Side-chain swaps in a nanobody against a Salinibacter response regulator

The target, a Salinibacter response regulator with a CheY-like receiver domain: MAHLKGKLQNAMQTESTSGDSAGQPALPSILFVEDDRETQFLIKEMMEGTCEVVSAGSAEEALEVLSKRFGGEPPDLFLMDIRLPGSRSGAELLHLLQDFGLAEEVPAVALTTYAGPGDREALLEEGFDEYVSKPFSREELSRAIDQVLSGASPARE

The starting binder, a nanobody: DVQLVESGGGLVQAGGSLRLSCAASGFTLSDADMYWGRQAPGKGREWVSFILHLGGFTAYASSVKGRFTISRDNAKNTLYLQMNNLKPEDTALYYCAKLTFDNVQRVHSWGQGTQVTVSS

Here is the predicted structure of the unmutated complex.
Amino acid sequence: MAHLKGKLQNAMQTESTSGDSAGQPALPSILFVEDDRETQFLIKEMMEGTCEVVSAGSAEEALEVLSKRFGGEPPDLFLMDIRLPGSRSGAELLHLLQDFGLAEEVPAVALTTYAGPGDREALLEEGFDEYVSKPFSREELSRAIDQVLSGASPARE
Amino acid sequence: DVQLVESGGGLVQAGGSLRLSCAASGFTLSDADMYWGRQAPGKGREWVSFILHLGGFTAYASSVKGRFTISRDNAKNTLYLQMNNLKPEDTALYYCAKLTFDNVQRVHSWGQGTQVTVSS
Repeated sequence: MAHLKGKLQNAMQTESTSGDSAGQPALPSILFVEDDRETQFLIKEMMEGTCEVVSAGSAEEALEVLSKRFGGEPPDLFLMDIRLPGSRSGAELLHLLQDFGLAEEVPAVALTTYAGPGDREALLEEGFDEYVSKPFSREELSRAIDQVLSGASPARE
Repeated sequence: DVQLVESGGGLVQAGGSLRLSCAASGFTLSDADMYWGRQAPGKGREWVSFILHLGGFTAYASSVKGRFTISRDNAKNTLYLQMNNLKPEDTALYYCAKLTFDNVQRVHSWGQGTQVTVSS
């Protein structure tokens, strides 16, 4: 929590003091795991200027991306499509990240084709902190991200 | 009938090196996520190093990073752990493990382990 709070505060200060460009603090970063390139493009455009989005098309690619950034600084948030091609689902990727200390204290948001109320409980049991149903609006996505990064109780469910 | 047989452990002086081997049978090594773990006397098990099936991504616990190297030889169906600059704190039973998932639940298969003892 302290790590995420510090990074979020830096990004917010940068947005508040837009008159000084020297040494710009980093925007909050998202590792977005999604095999569909149109969805990757959509999320990147939706979050432009608000978050730095780094995309991976599979669980394997996500681990490669983390290796490049893990040596320096983990992302502030995982956004994971539950359904990924290949041998590993988004939930299985999350479990692997947690098991090997690759993602301690990094919150995770599931991106899913919505189903009934039991799906939320299942996602939370798998370790996700929140979810966003497809199709989604910019406002819905931003709200879920802000909620998880701030650590505040959800105002809407 | 998954079997993992570790070898290469022994007694070594601090600063020395050892190479551990894990012979795998009952599955193709490159089809599984594999890791080395260890258990020191009176302590719980901890992971040491991990290698992803396909693609070769590797990760290391902070206590061994830069000193240990995980690798595999698919032709021999064998996993390796090269351990350099060994310290007394590295004394433990070292085991290799296979990780798979059954309906998102973790399934671990472990070998019996090989003892590494580092004298000061």

The site is mostly helical. One target stretch presents Glu60, Leu63, Glu64 and Ser67, another presents Ala91, Glu92, His95, Leu96, Asp99 and Phe100, and loops add Arg88 and Leu102. Numbering runs sequentially along each chain and follows no antibody scheme.

All structures and binding effects here are computed predictions, not measurements. Each variant is compared with the baseline, the best design so far.

In the binder's CDR2 loop, His53 hydrogen-bonds to target Ser87. After swapping histidine 53 to tyrosine, does binding go down?

Result: No, predicted binding goes up, and this becomes the baseline. Tyr53 keeps the hydrogen bond and rests against target Ser87 and Arg88, so the larger ring probably covers this loop better. Elsewhere, binder Phe101 gains contact with target Arg88, binder Phe57 leaves target Glu64, and target His95 hydrogen-bonds to binder Arg106 instead of the Val104 backbone.

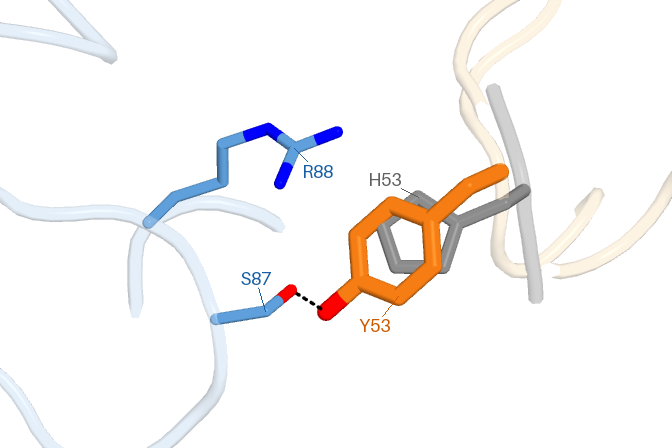
Histidine 53 to tyrosine, with the old side chain gray, the new one orange, and target Ser87 and Arg88 blue. Only one of the repeated predictions is pictured each time, with dashes for its possible hydrogen bonds; a bond that most other predictions lack is treated as absent in the text.

Binder Asn103, in CDR3, only grazes target Glu92. Would a variant changing asparagine 103 to arginine outcompete the baseline?

Result: No, it is predicted to lose badly. No reliable bound structure emerges. Arginine beside a glutamate sounds attractive, and the faint original contact does not explain the loss.

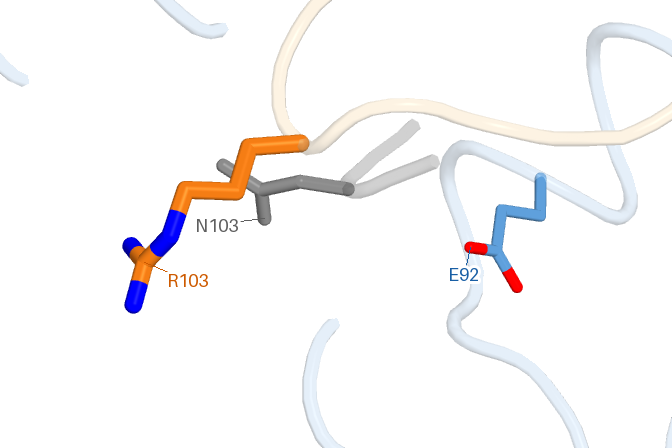
Asparagine 103 to arginine, beside target Glu92.

Binder Tyr53 lies against target Ser87 and Arg88, hydrogen-bonding to the serine. Is tyrosine 53 to threonine harmful or helpful?

Result: Very harmful, the prediction says. The binder cannot be placed with confidence. Threonine keeps a hydroxyl but probably lacks the ring's reach and surface.

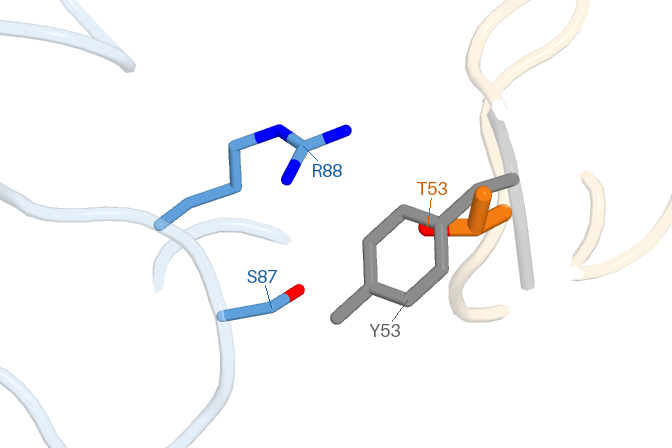
Tyrosine 53 to threonine, overlaid on the earlier pose with target Ser87 and Arg88.

Binder Gly56, in CDR2, scarcely meets target Glu64. Does the variant with glycine 56 to valine outperform the baseline?

Result: Yes, it outperforms in modelled binding, and the swap is kept. Val56 also just brushes that glutamate. Binder Val104 regains its backbone hydrogen bond to target His95, while binder Tyr53 loses its bond to target Ser87. Valine may stiffen the loop, but the contacts give no clear explanation.

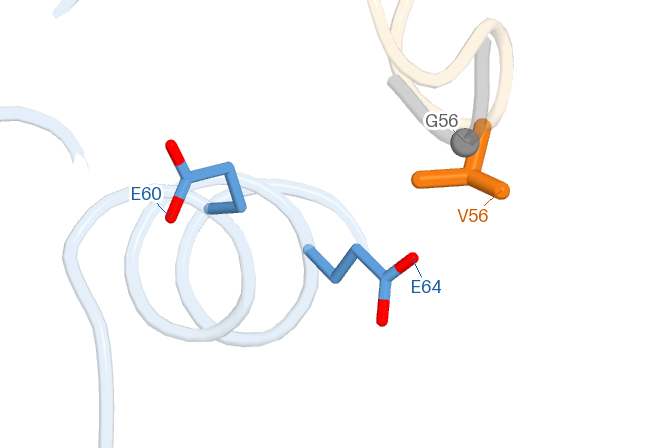
Glycine 56 to valine, near target Glu60 and Glu64.

Tyr35, in the binder's framework, presses against target Phe100. Weaker or stronger: the binder with tyrosine 35 to arginine?

Result: Much weaker, as computed. Its position on the target becomes uncertain. A charged, flexible chain is probably a poor partner for this hydrophobic spot.

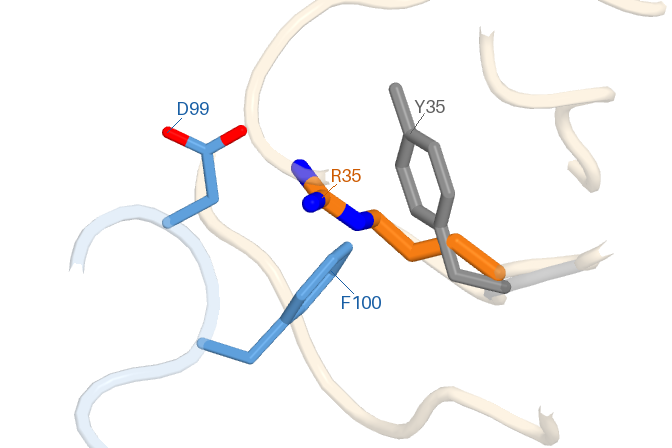
Tyrosine 35 to arginine, overlaid on the earlier pose with target Asp99 and Phe100.

Binder Gln105, in CDR3, makes marginal contact with target Glu126. Consider glutamine 105 to tyrosine: is it worth it?

Result: Probably not; binding is predicted to fall steeply. There is no trustworthy complex to inspect. The ring may be hard to accommodate, though the old contact cannot establish that.

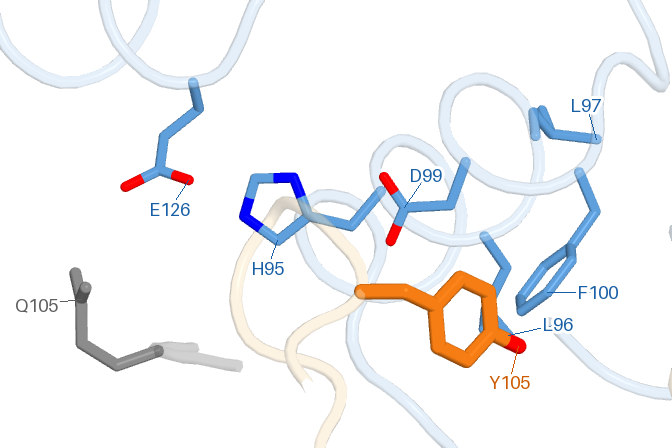
Glutamine 105 to tyrosine, overlaid on the earlier pose with target residues including His95, Asp99 and Glu126.

Binder Phe57, in CDR2, sits against target Leu63, Ser67 and Leu102. After phenylalanine 57 to isoleucine, does binding drop?

Result: Yes, predicted binding drops sharply. The bound arrangement is unresolved. Isoleucine is also hydrophobic, which suggests that this patch needs the broad, flat ring.

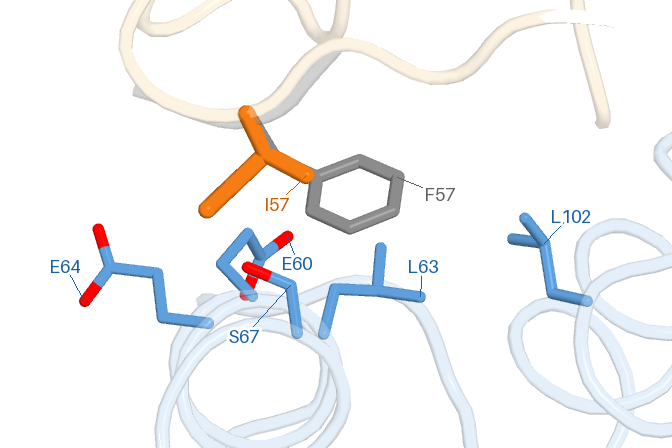
Phenylalanine 57 to isoleucine, overlaid on the earlier pose with target residues including Leu63, Ser67 and Leu102.

Binder Asp33, in CDR1, forms a salt bridge with target Arg88. Would aspartate 33 to tyrosine win a competition with the baseline?

Result: No, it is expected to lose by a wide margin. No convincing placement is found. Tyrosine removes the negative charge and adds bulk, and either could be responsible.

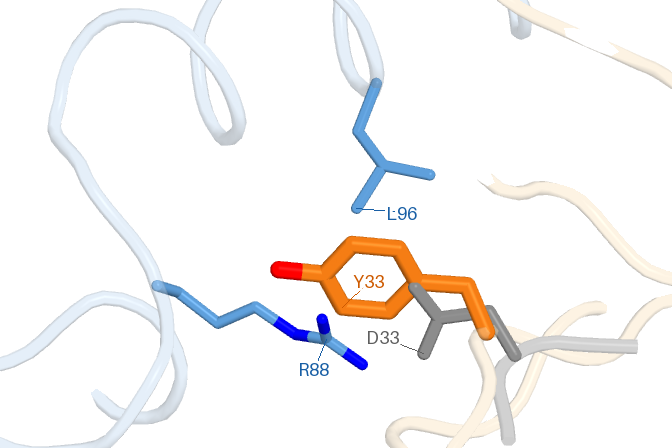
Aspartate 33 to tyrosine, near target Arg88 and Leu96.

Return to binder Tyr35, the framework ring against target Phe100. Does tyrosine 35 to glycine harm or help?

Result: It does great harm to computed binding. The geometry is again in doubt. With both arginine and glycine faring badly, the likely common cause is the missing aromatic contact.

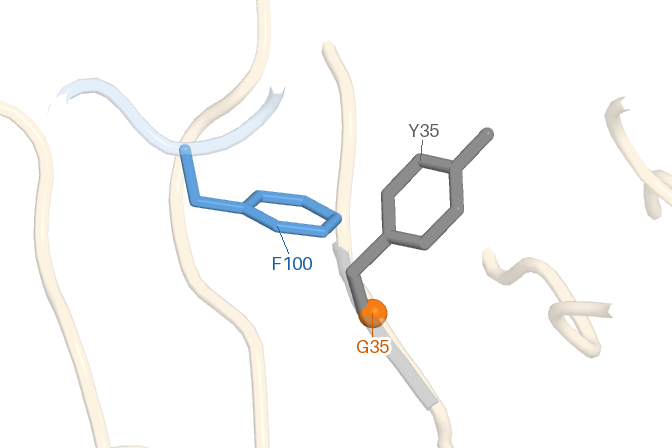
Tyrosine 35 to glycine, overlaid on the earlier pose with target Phe100.

In the current baseline, binder Tyr53 contacts target Glu60 and Arg88, hydrogen-bonding to the glutamate. Does tyrosine 53 to glutamate give a better-performing binder?

Result: No, it is predicted to underperform severely. It yields no dependable pose. Any attraction to target Arg88 is probably outweighed by losing the ring and placing a like charge near target Glu60.

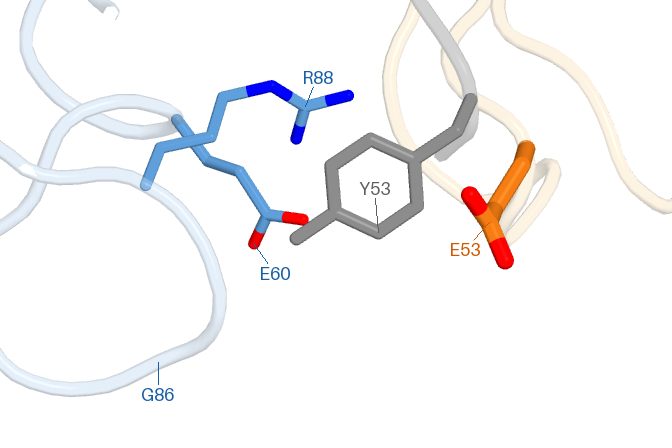
Tyrosine 53 to glutamate, with target Glu60, Gly86 and Arg88.

Binder Leu52, in CDR2, nestles against target Glu60 and Leu63. Weaker or stronger with leucine 52 to methionine?

Result: Weaker, by prediction. Met52 touches the same residues, so the contacts do not explain the difference. Perhaps branched leucine fills the space with less flexibility to give up.

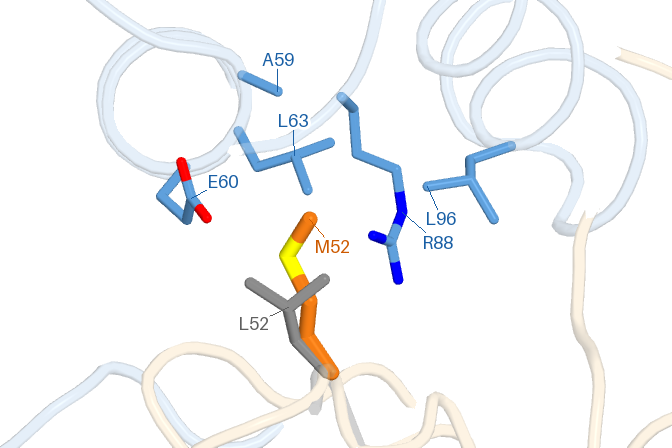
Leucine 52 to methionine, with the old binder overlaid on the new pose near target Glu60, Leu63 and Arg88.

Binder Leu54, also in CDR2, leans on target Glu60. Is leucine 54 to threonine a swap worth making?

Result: Probably, yes. A gain in binding is predicted, and this variant becomes the baseline. Thr54 hardly reaches the glutamate. A small polar side chain may suit this charged surface better than a greasy one, even with less contact.

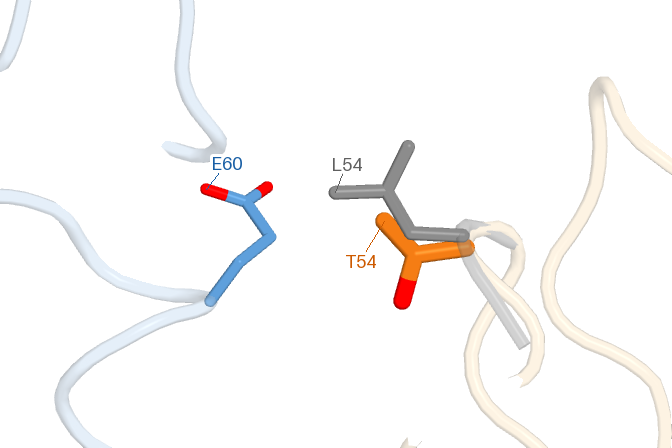
Leucine 54 to threonine, beside target Glu60.

Binder Tyr53 still meets target Glu60 and Arg88, with a hydrogen bond to the former. After tyrosine 53 to tryptophan, does binding decline?

Result: Yes, modelled binding declines. Trp53 keeps both partners and the hydrogen bond. An aromatic ring seems to preserve the interface where threonine and glutamate do not, but the bulkier indole may fit less comfortably.

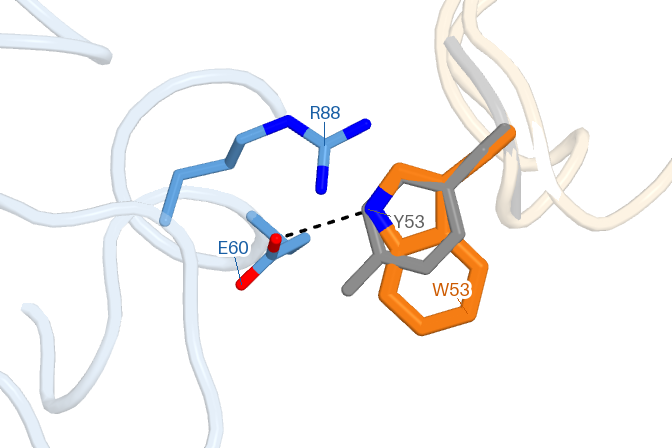
Tyrosine 53 to tryptophan, with target Glu60 and Arg88.

Binder Phe101, in CDR3, lies among target Arg88, Glu92, His95 and Leu96. Would the variant with phenylalanine 101 to valine outcompete the baseline?

Result: No, a heavy loss is predicted. How it would sit on the target is unclear. Valine is probably too short to span from the target's loop to its helix.

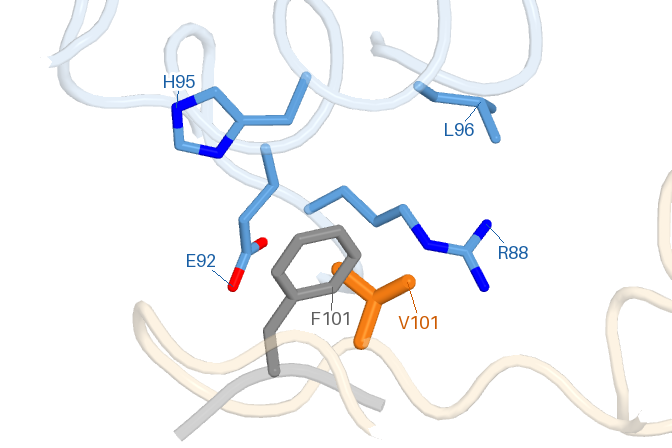
Phenylalanine 101 to valine, with target Arg88, Glu92, His95 and Leu96.

Binder Asp33 remains paired with target Arg88. Is aspartate 33 to glutamate harmful or helpful?

Result: Harmful, according to the computation. Glu33 keeps the salt bridge and reaches target Leu96. Binder Tyr53 adds packing and a hydrogen bond with target Ser87, and binder Val104 meets target Glu126. These gains leave the decline unexplained, although the longer side chain may strain the bridge.

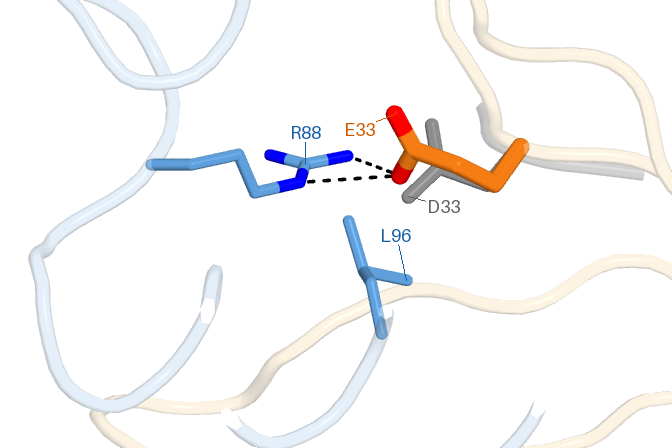
Aspartate 33 to glutamate, near target Arg88 and Leu96.

Binder Val104, in CDR3, touches target Ala91 and makes a backbone hydrogen bond to target Glu92. Does valine 104 to leucine outperform the baseline?

Result: No, it underperforms in predicted binding. Leu104 contacts target Ala91 and Glu126, and its backbone bond goes to target His95 instead. The extra length may nudge the loop out of its preferred position.

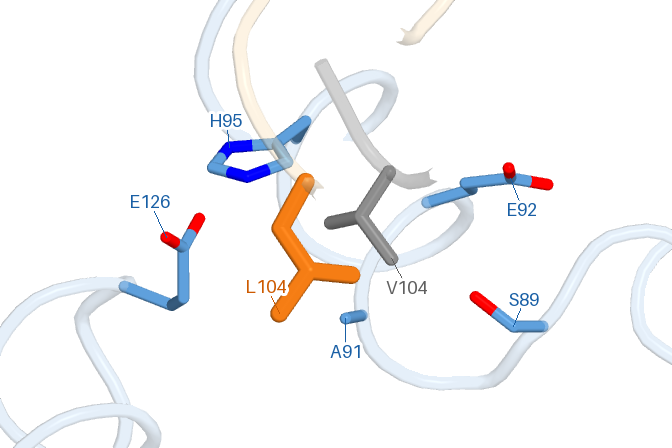
Valine 104 to leucine, with target residues including Ala91, Glu92, His95 and Glu126.

The best design overall combines histidine 53 to tyrosine, leucine 54 to threonine and glycine 56 to valine, all in CDR2. It is predicted to bind far better than the start, with a confidently modelled interface in which binder Val56 now rests against target Glu64.

Its sequence: DVQLVESGGGLVQAGGSLRLSCAASGFTLSDADMYWGRQAPGKGREWVSFILYTGVFTAYASSVKGRFTISRDNAKNTLYLQMNNLKPEDTALYYCAKLTFDNVQRVHSWGQGTQVTVSS

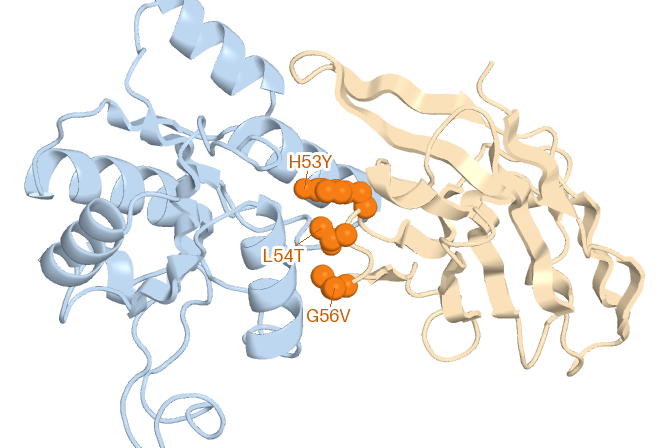
The whole final complex, with the target pale blue, the binder pale orange and the side chains that differ from the start as orange spheres.

What, then, does this target want? The predictions favor aromatic side chains at several binder positions: Tyr35 on target Phe100, Tyr53 on target Glu60 and Arg88, Phe57 on target Leu63 and Leu102, and Phe101 between target Arg88 and the neighboring helix. Binder Trp47, Phe50 and Leu99 also surround target Phe100, and binder Arg106 forms a salt bridge with target Asp99, though no variant tests them.

Elsewhere on the binder, the predictions favor a short acid at 33 to pair with target Arg88, leucine at 52, small polar threonine at 54, and valine at 56 and 104. They argue most strongly against removing the tested rings, replacing the acid with tyrosine, or introducing arginine at 103 or tyrosine at 105. Even similar but longer side chains at 33, 52, 53 and 104 lower predicted binding, so fit appears to matter more than added contact.